The target was a DUF2235 domain-containing protein from Rhodobacterales. Its site spanned helices and loops, mixing tryptophan-rich hydrophobic patches with basic side chains and accessible backbone groups.

Target sequence: MRSGTSACAGCRRPSRRNGSGGCCRRHARVPLRDRLLALLGRRPVRAEGRGRHRGAAVHVVVLDGTMSSLAPGFESNAGLTYLLLREAGLSANLTVHYEAGVQWRDWSSALDVAAGRGINRQIERAYGVLASRYRPGDRIFLLGFSRGAYAVRALAGVIDLVGLVRTEHATVRTIRQACRHYRSGARGPVAEAFRRRFCHPEVRIEAVGVWDTVKTLGLRLPGLGTWIDPKHRMHNQFPTAVARHNFHALARDETRDAYAPVLWHTPPGFRGHLEQVWFRGTHGDIGGQLEGYAPARPLANVSLVWMLDRLEGAGLPLPAGWRERFPADPEAPSLGLWRGWSKVLVSRHARVIGRDPSERFHAPKPDPDTSVPAHPGGNAAA

The starting design was a 65-residue minibinder, two helices joined by an acidic loop: DHELRQMISFFFFVVMDIVDYFEDKKDDDDDDDDDDDEIDKKMMKALKQVVKIFMPELREYLKKQ

Predicted structure:
Amino acid sequence: MRSGTSACAGCRRPSRRNGSGGCCRRHARVPLRDRLLALLGRRPVRAEGRGRHRGAAVHVVVLDGTMSSLAPGFESNAGLTYLLLREAGLSANLTVHYEAGVQWRDWSSALDVAAGRGINRQIERAYGVLASRYRPGDRIFLLGFSRGAYAVRALAGVIDLVGLVRTEHATVRTIRQACRHYRSGARGPVAEAFRRRFCHPEVRIEAVGVWDTVKTLGLRLPGLGTWIDPKHRMHNQFPTAVARHNFHALARDETRDAYAPVLWHTPPGFRGHLEQVWFRGTHGDIGGQLEGYAPARPLANVSLVWMLDRLEGAGLPLPAGWRERFPADPEAPSLGLWRGWSKVLVSRHARVIGRDPSERFHAPKPDPDTSVPAHPGGNAAA
Amino acid sequence: DHELRQMISFFFFVVMDIVDYFEDKKDDDDDDDDDDDEIDKKMMKALKQVVKIFMPELREYLKKQ
């Protein structure tokens, strides 16, 4: 490791090289113990990066999907993006907050791991990290996969509807109040007074980049009641006014209803940039959650390279030569769908494509799949 | 054995979605009192119930393979 000397910087890695894996120093990665504690929900994940240099900073939030992590050979597209940002942070004024998905180890640990790891707490943590670091003129990038994609879109919603709490007010209590105002719809004089008292007057999000946003909105389980369509999540269906670029990579071939996609809808008068692009593959293919199935990596790289190209164009600092590291092949094998087992757990419907003018195919349009009926109500609630 | 890992990831995704539902339900009724151990107990009970529902189906499916 370390990668050669050219690979290093401040949390740079004059060192690591080094392979990443082995670098240094107080600029090194979060210790393994602390990462494990964070995955167990017992410690907050610290923002990575160096102290602030002169000039505007870039702040990146990366929220990964459930069971996605940085284990070598198992990185999702969001995880790979985070690793690239760690490299770039060696030479840029950059902070990155990464949260891995909750990890399954065995039944005795699953319940402990889930405690405190709900999506609202995840949003609060990421919001708090931004609030503690952001200064006027800084740029924000919000990235996520799967459930984490839903979380960063909600985070953008908090910033848009409520605001971003100024650093001098960034306490646990104030951060929870901001997120509570968002969940209540951010209406009325109390929310407006909160914004005036505690929040920056202007905040810009350079890009929200997400791989295959999903939430189980239509799954029904015997005896569990009605957890379909919680009212407080309606704010997540539109791109926010504070986000300049909105990029969504979508899985064309995913049919399992538990992975129902949550598309953005273009509101009247929207002035920002929105691209929602359908890629060949299932949920794990688009997000790079391949579970060790290496033959599908070139397929997953299609949406990875597409996203990185967009994010770099929006100003995300990436290492030189990053594109050559991810050979993409839209004809590579897909993970596919479980065929026999799926009858037991969930119904299947073809995803509905083309309901919003922002939607495109990444390649020539495929022939329609008529073997699986389309969802009668569309993908996710409009 | 990537298919088994995919199945586990899918089940845990559903589990966390249910955890999110009950957390959100707690937040709606919450008055900013975050130290209520009773809510944590309710979440753990619900999670155990979901695990009970899914594991028999998974075992039954695997037996038919």

All structures and binding effects described here came from prediction, not measurement.

At the start, the first helix made nearly the whole interface. Binder F10 through F13 lay against target residues including W104, Y259 and W341, while binder D17, D20, E23 and D27 formed salt bridges along a basic stretch made of target K215, R147, R121 and R183.

Carrying D17→G, the first round's complex was predicted to be more stable than the starting one. Binder D17 had formed a salt bridge with target K215 and rested against T216; glycine gave up the bridge and only grazed T216. Elsewhere, binder Q6 gained packing with target W338, and binder E23 with target N120. Glycine usually weakens a helix, so the aspartate may have cost more in crowding or lost hydration than its bridge repaid. This variant became the running best.

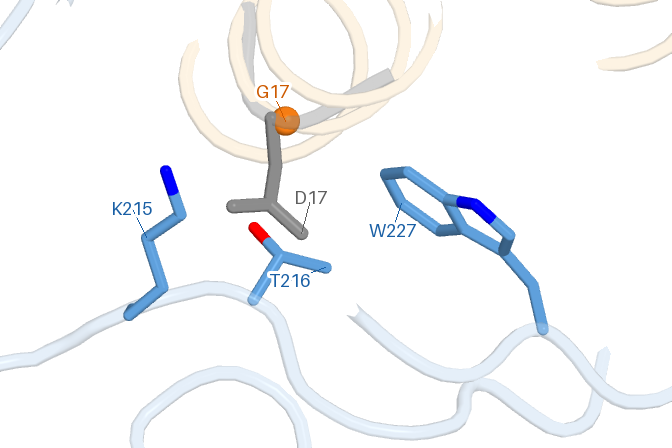
D17→G near target K215, T216 and W227, with the old side chain in gray, the new residue in orange and target residues in blue. Each close-up shows one of several predicted models, with close polar atoms joined by dashes; the discussion ignores those that don't recur across predictions.

Against the target, the E3→D + D20→R variant performed far worse in prediction than the running best, and was dropped. Binder E3 had leaned on target W338. Binder D20 had packed against target I119, hydrogen-bonded to its backbone and paired with target R147. The variant could not be placed reliably, leaving its new contacts unknown. A long, positive arginine facing R147 was a plausible cause, but the round did not separate the replacements.

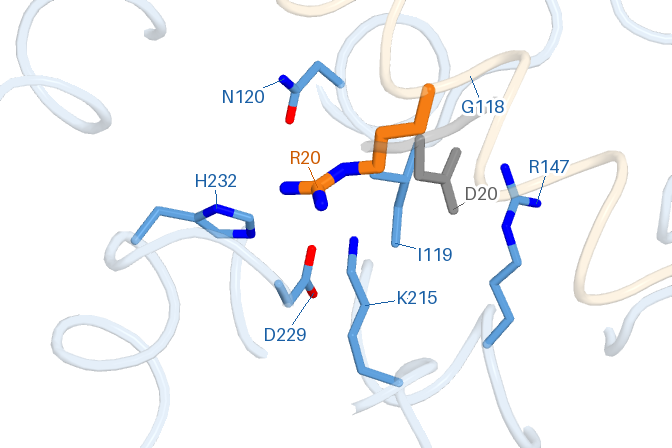
D20→R, with the variant laid onto the earlier pose, near target I119, N120, R147 and K215.

With F12→M in the binder, affinity was expected to rise. Methionine lay against target M67 and W104, as phenylalanine had, and neighbouring binder F13 gained contact with target K215. The flexible side chain may have fitted the same hydrophobic patch more comfortably than a rigid ring. M12 was carried forward with G17.

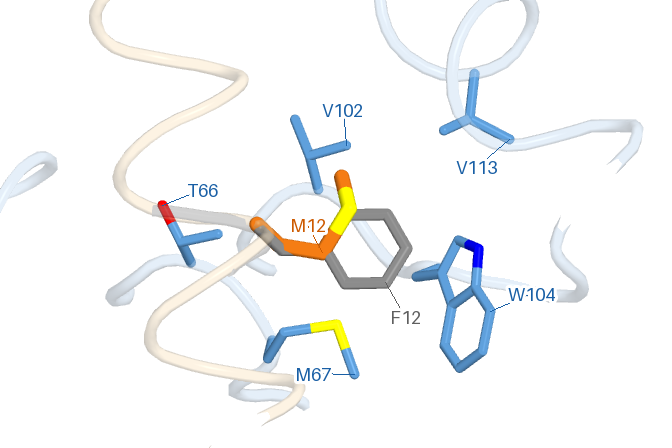
F12→M among target T66, M67, V102, W104 and V113.

D27→E + M44→T left predicted binding basically where it was. Binder E27 kept the aspartate's hydrogen bond to target N120 and its bridges to R121 and R183, but came near the like charge of target E124. On the second helix, threonine lost the contact binder M44 had made with target L111. Binder E23 also lost its hydrogen bonds to the target backbone, while binder F11 reached target A110. The separate effects remained unknown, and neither replacement was kept.

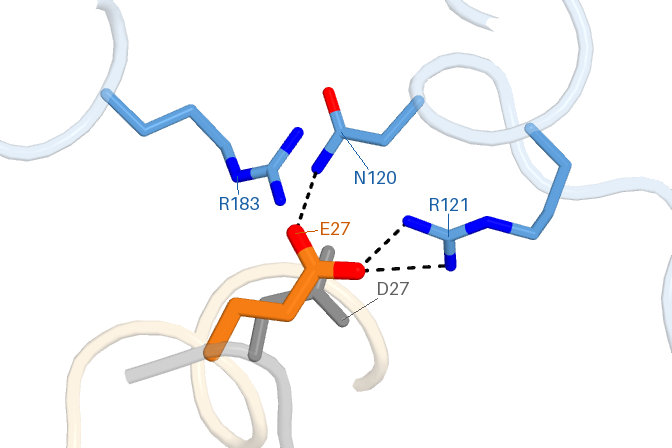
D27→E beside target N120, R121 and R183.

The next round's replacement, I18→V, was computed to be affinity-reducing. Binder I18 had rested against target W227, whereas valine, one carbon smaller, made no lasting target contact. That extra reach toward the indole ring probably mattered, and isoleucine stayed.

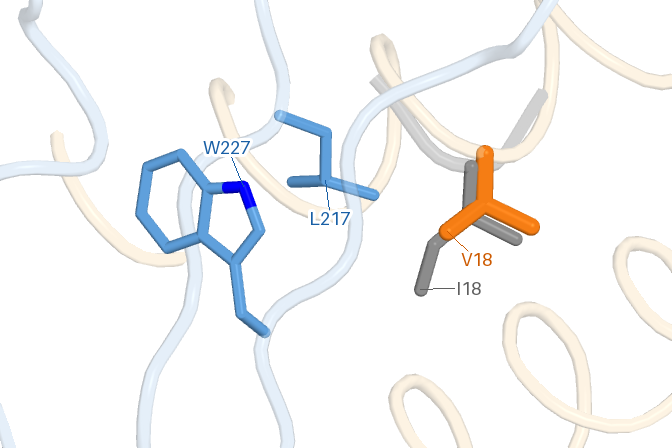
I18→V near target L217 and W227.

The E23→D variant, built from the running best, was the weaker binder in prediction. Binder E23 had hydrogen-bonded to the backbone of target I119 and N120, packed along G118, N120 and R121, and formed a salt bridge with R121. Aspartate retained only the bridge and the G118 contact, although binder M12 gained target W107. The shorter side chain may have held its charge near the target loop without the hydrogen bonds to compensate for displaced water. It was not adopted.

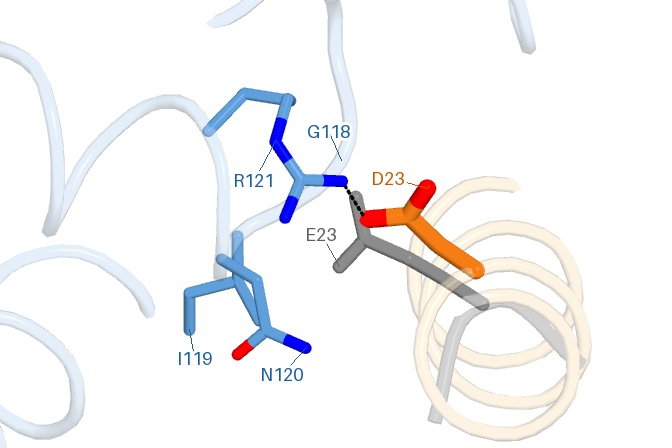
E23→D alongside target G118, I119, N120 and R121.

Carrying F10→E + F13→H, the modelled complex appeared more stable than the running best. Binder F10 had been packed among target R256, A258, Y259, W338 and V346; glutamate instead formed a salt bridge with R256 and touched target W341. Binder H13 preserved the phenylalanine's packing against target V214 and Y259, lost that with K215, and added hydrogen bonds to target T216 and the backbone of A258. Binder I8 also gained target M67.

This part of the site seemed to reward side chains that could satisfy its polar groups, which a phenyl ring does poorly. Neither replacement was tried alone, so the credit belonged to the pair, and both entered the running best.

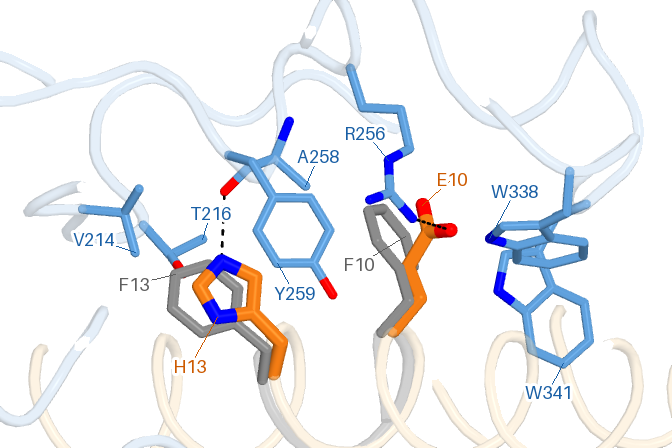
F10→E + F13→H among target V214, T216, R256, A258, Y259 and W341.

Against the target, the I53→A variant was predicted to perform on par with the running best. Binder I53 had lain against target L345, while alanine merely brushed target V344. New contacts may have offset the loss: binder E10 reached L345, binder V51 met target W107, and binder E57 hydrogen-bonded to the backbone of target K343. I53 was retained.

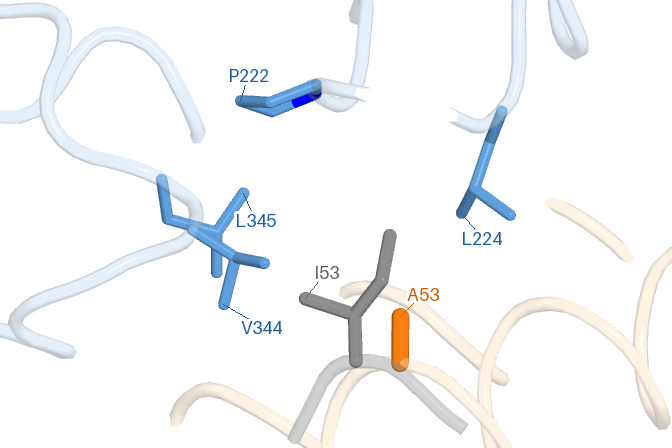
I53→A near target P222, L224, V344 and L345.

With D30→E in the binder, affinity was expected to hold steady. This loop position went from a marginal contact with target R180 to a salt bridge. A bridge from a flexible loop often earns little, because water competes for both charges and pairing restricts motion, which may have been the case here. The running best was unchanged.

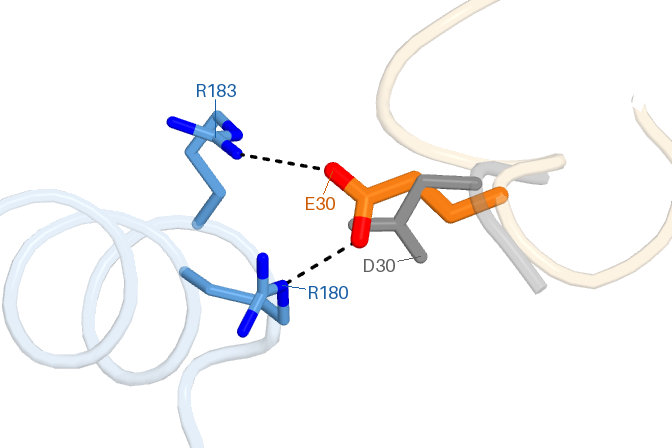
D30→E beside target R180 and R183.

In essence, K42→L pushed predicted binding downward. Binder K42 had made no consistent target contact, and leucine only skimmed target L224. Binder F11, M43 and M44 lost their packing with target W104, A114 and A110 respectively, while binder H2 gained target L335. The local contacts did not explain the decline, though the losses elsewhere suggested a shift in how the helices sat. Lysine stayed.

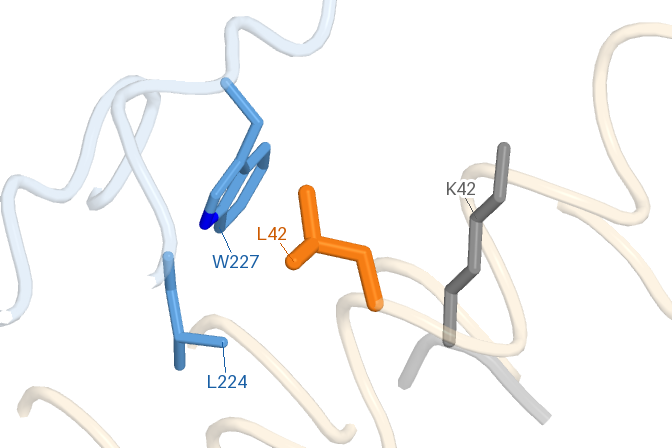
K42→L, with the old binder laid onto the new pose, near target L224 and W227.

For V51→T, the prediction was affinity-neutral. Binder V51 had only brushed target W107, and the similarly shaped but polar threonine made an equally faint contact with target L111. Nearby packing was redistributed: binder F11 gained W107, binder V15 moved from W107 to L111, and binder M16 gained target A114, while binder M43 and M44 lost target A114 and A110. These exchanges apparently balanced, and the replacement was left out.

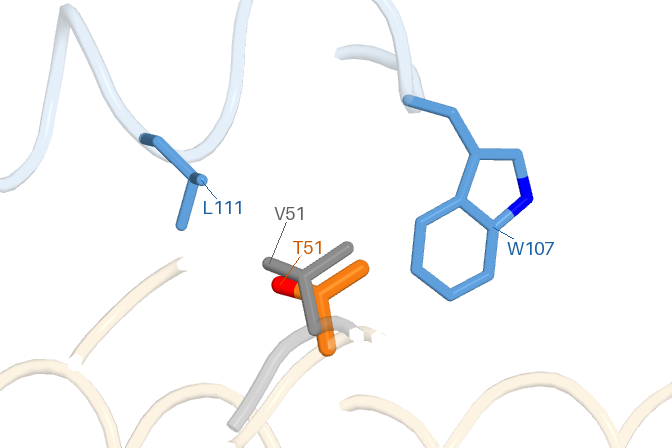
V51→T near target W107 and L111.

Built from the running best, the F54→A variant was modelled as the weaker binder. The ring of binder F54 had rested against target W341, which alanine scarcely reached. Binder M43 and M44 again lost their contacts, but that had also happened in the neutral V51→T round, making the missing aromatic packing the likelier cause. F54 was kept.

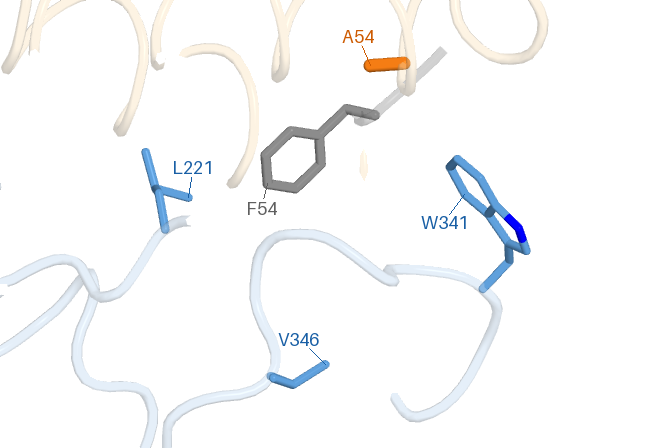
F54→A beside target L221, W341 and V346.

Carrying E23→S, the computed complex appeared as stable as the running best. Serine gave up the glutamate's backbone hydrogen bonds and its bridge to target R121, and only grazed target A114. Binder D27 also lost its bridge to target R183, while binder D40 gained contact with target L111. The contacts did not readily explain so little effect. Read alongside E23→D, the result suggested that a carboxylate here roughly paid its way when fully hydrogen-bonded, whereas a small neutral residue avoided the cost. E23 remained in the running best.

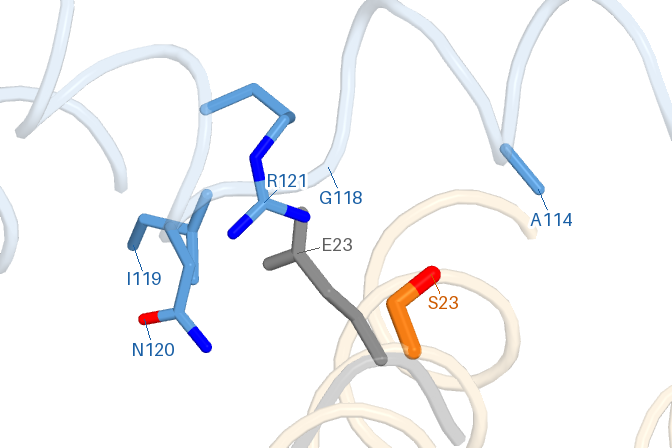
E23→S near target A114, G118, I119, N120 and R121.

Against the target, the V51→F variant matched the running best in prediction. Despite its size, phenylalanine touched target W107 as lightly as valine had. Binder E57 gained a hydrogen bond to target S342, and binder I53 lost target L345. Together with the threonine result, this suggested a tolerant position at the edge of the interface. Valine was retained.

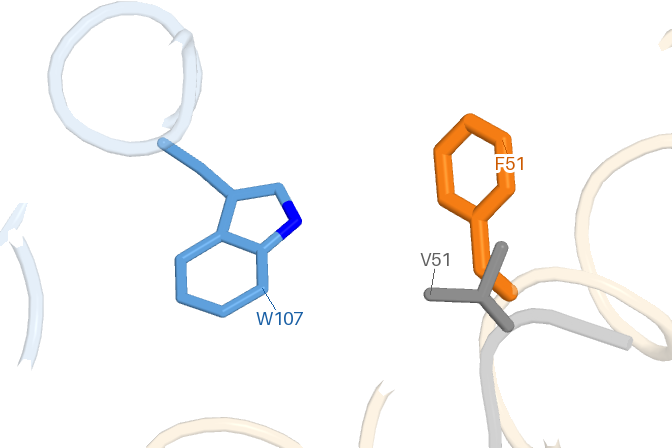
V51→F beside target W107.

The overall best design carried F10→E + F12→M + F13→H + D17→G. It was predicted to bind far better than the start, with a confidently modelled interface.

Final sequence: DHELRQMISEFMHVVMGIVDYFEDKKDDDDDDDDDDDEIDKKMMKALKQVVKIFMPELREYLKKQ

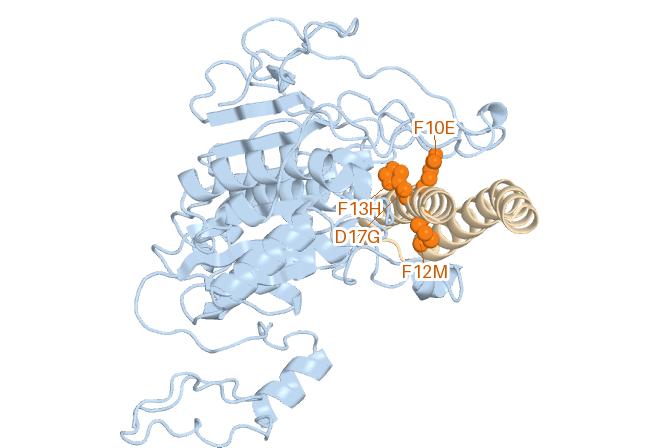
The whole final complex, with the target in pale blue, the binder in pale orange and the side chains that differ from the start as orange spheres.

The predictions favored a binder whose first helix carried most of the interface and matched the site's mixed chemistry. That meant glutamate at binder position 10, facing target R256, together with histidine at 13, hydrogen-bonding to target T216 and the A258 backbone. Methionine was preferred to phenylalanine at binder position 12, against target M67 and W104, and glycine to aspartate at 17. Hydrophobic reach toward the tryptophans was worth preserving, with binder I18 toward target W227 and binder F54 against target W341. Binder D20 was best left acidic beside target R147, although the evidence came only from a paired replacement.

The predictions disfavored trimming binder I18 or F54, placing leucine at 42 and, above all, E3→D + D20→R. Binder position 23 accepted glutamate or serine but fared worse with aspartate. Binder positions 30, 51 and 53, and 27 and 44 changed together, tolerated the replacements tried without any predicted gain.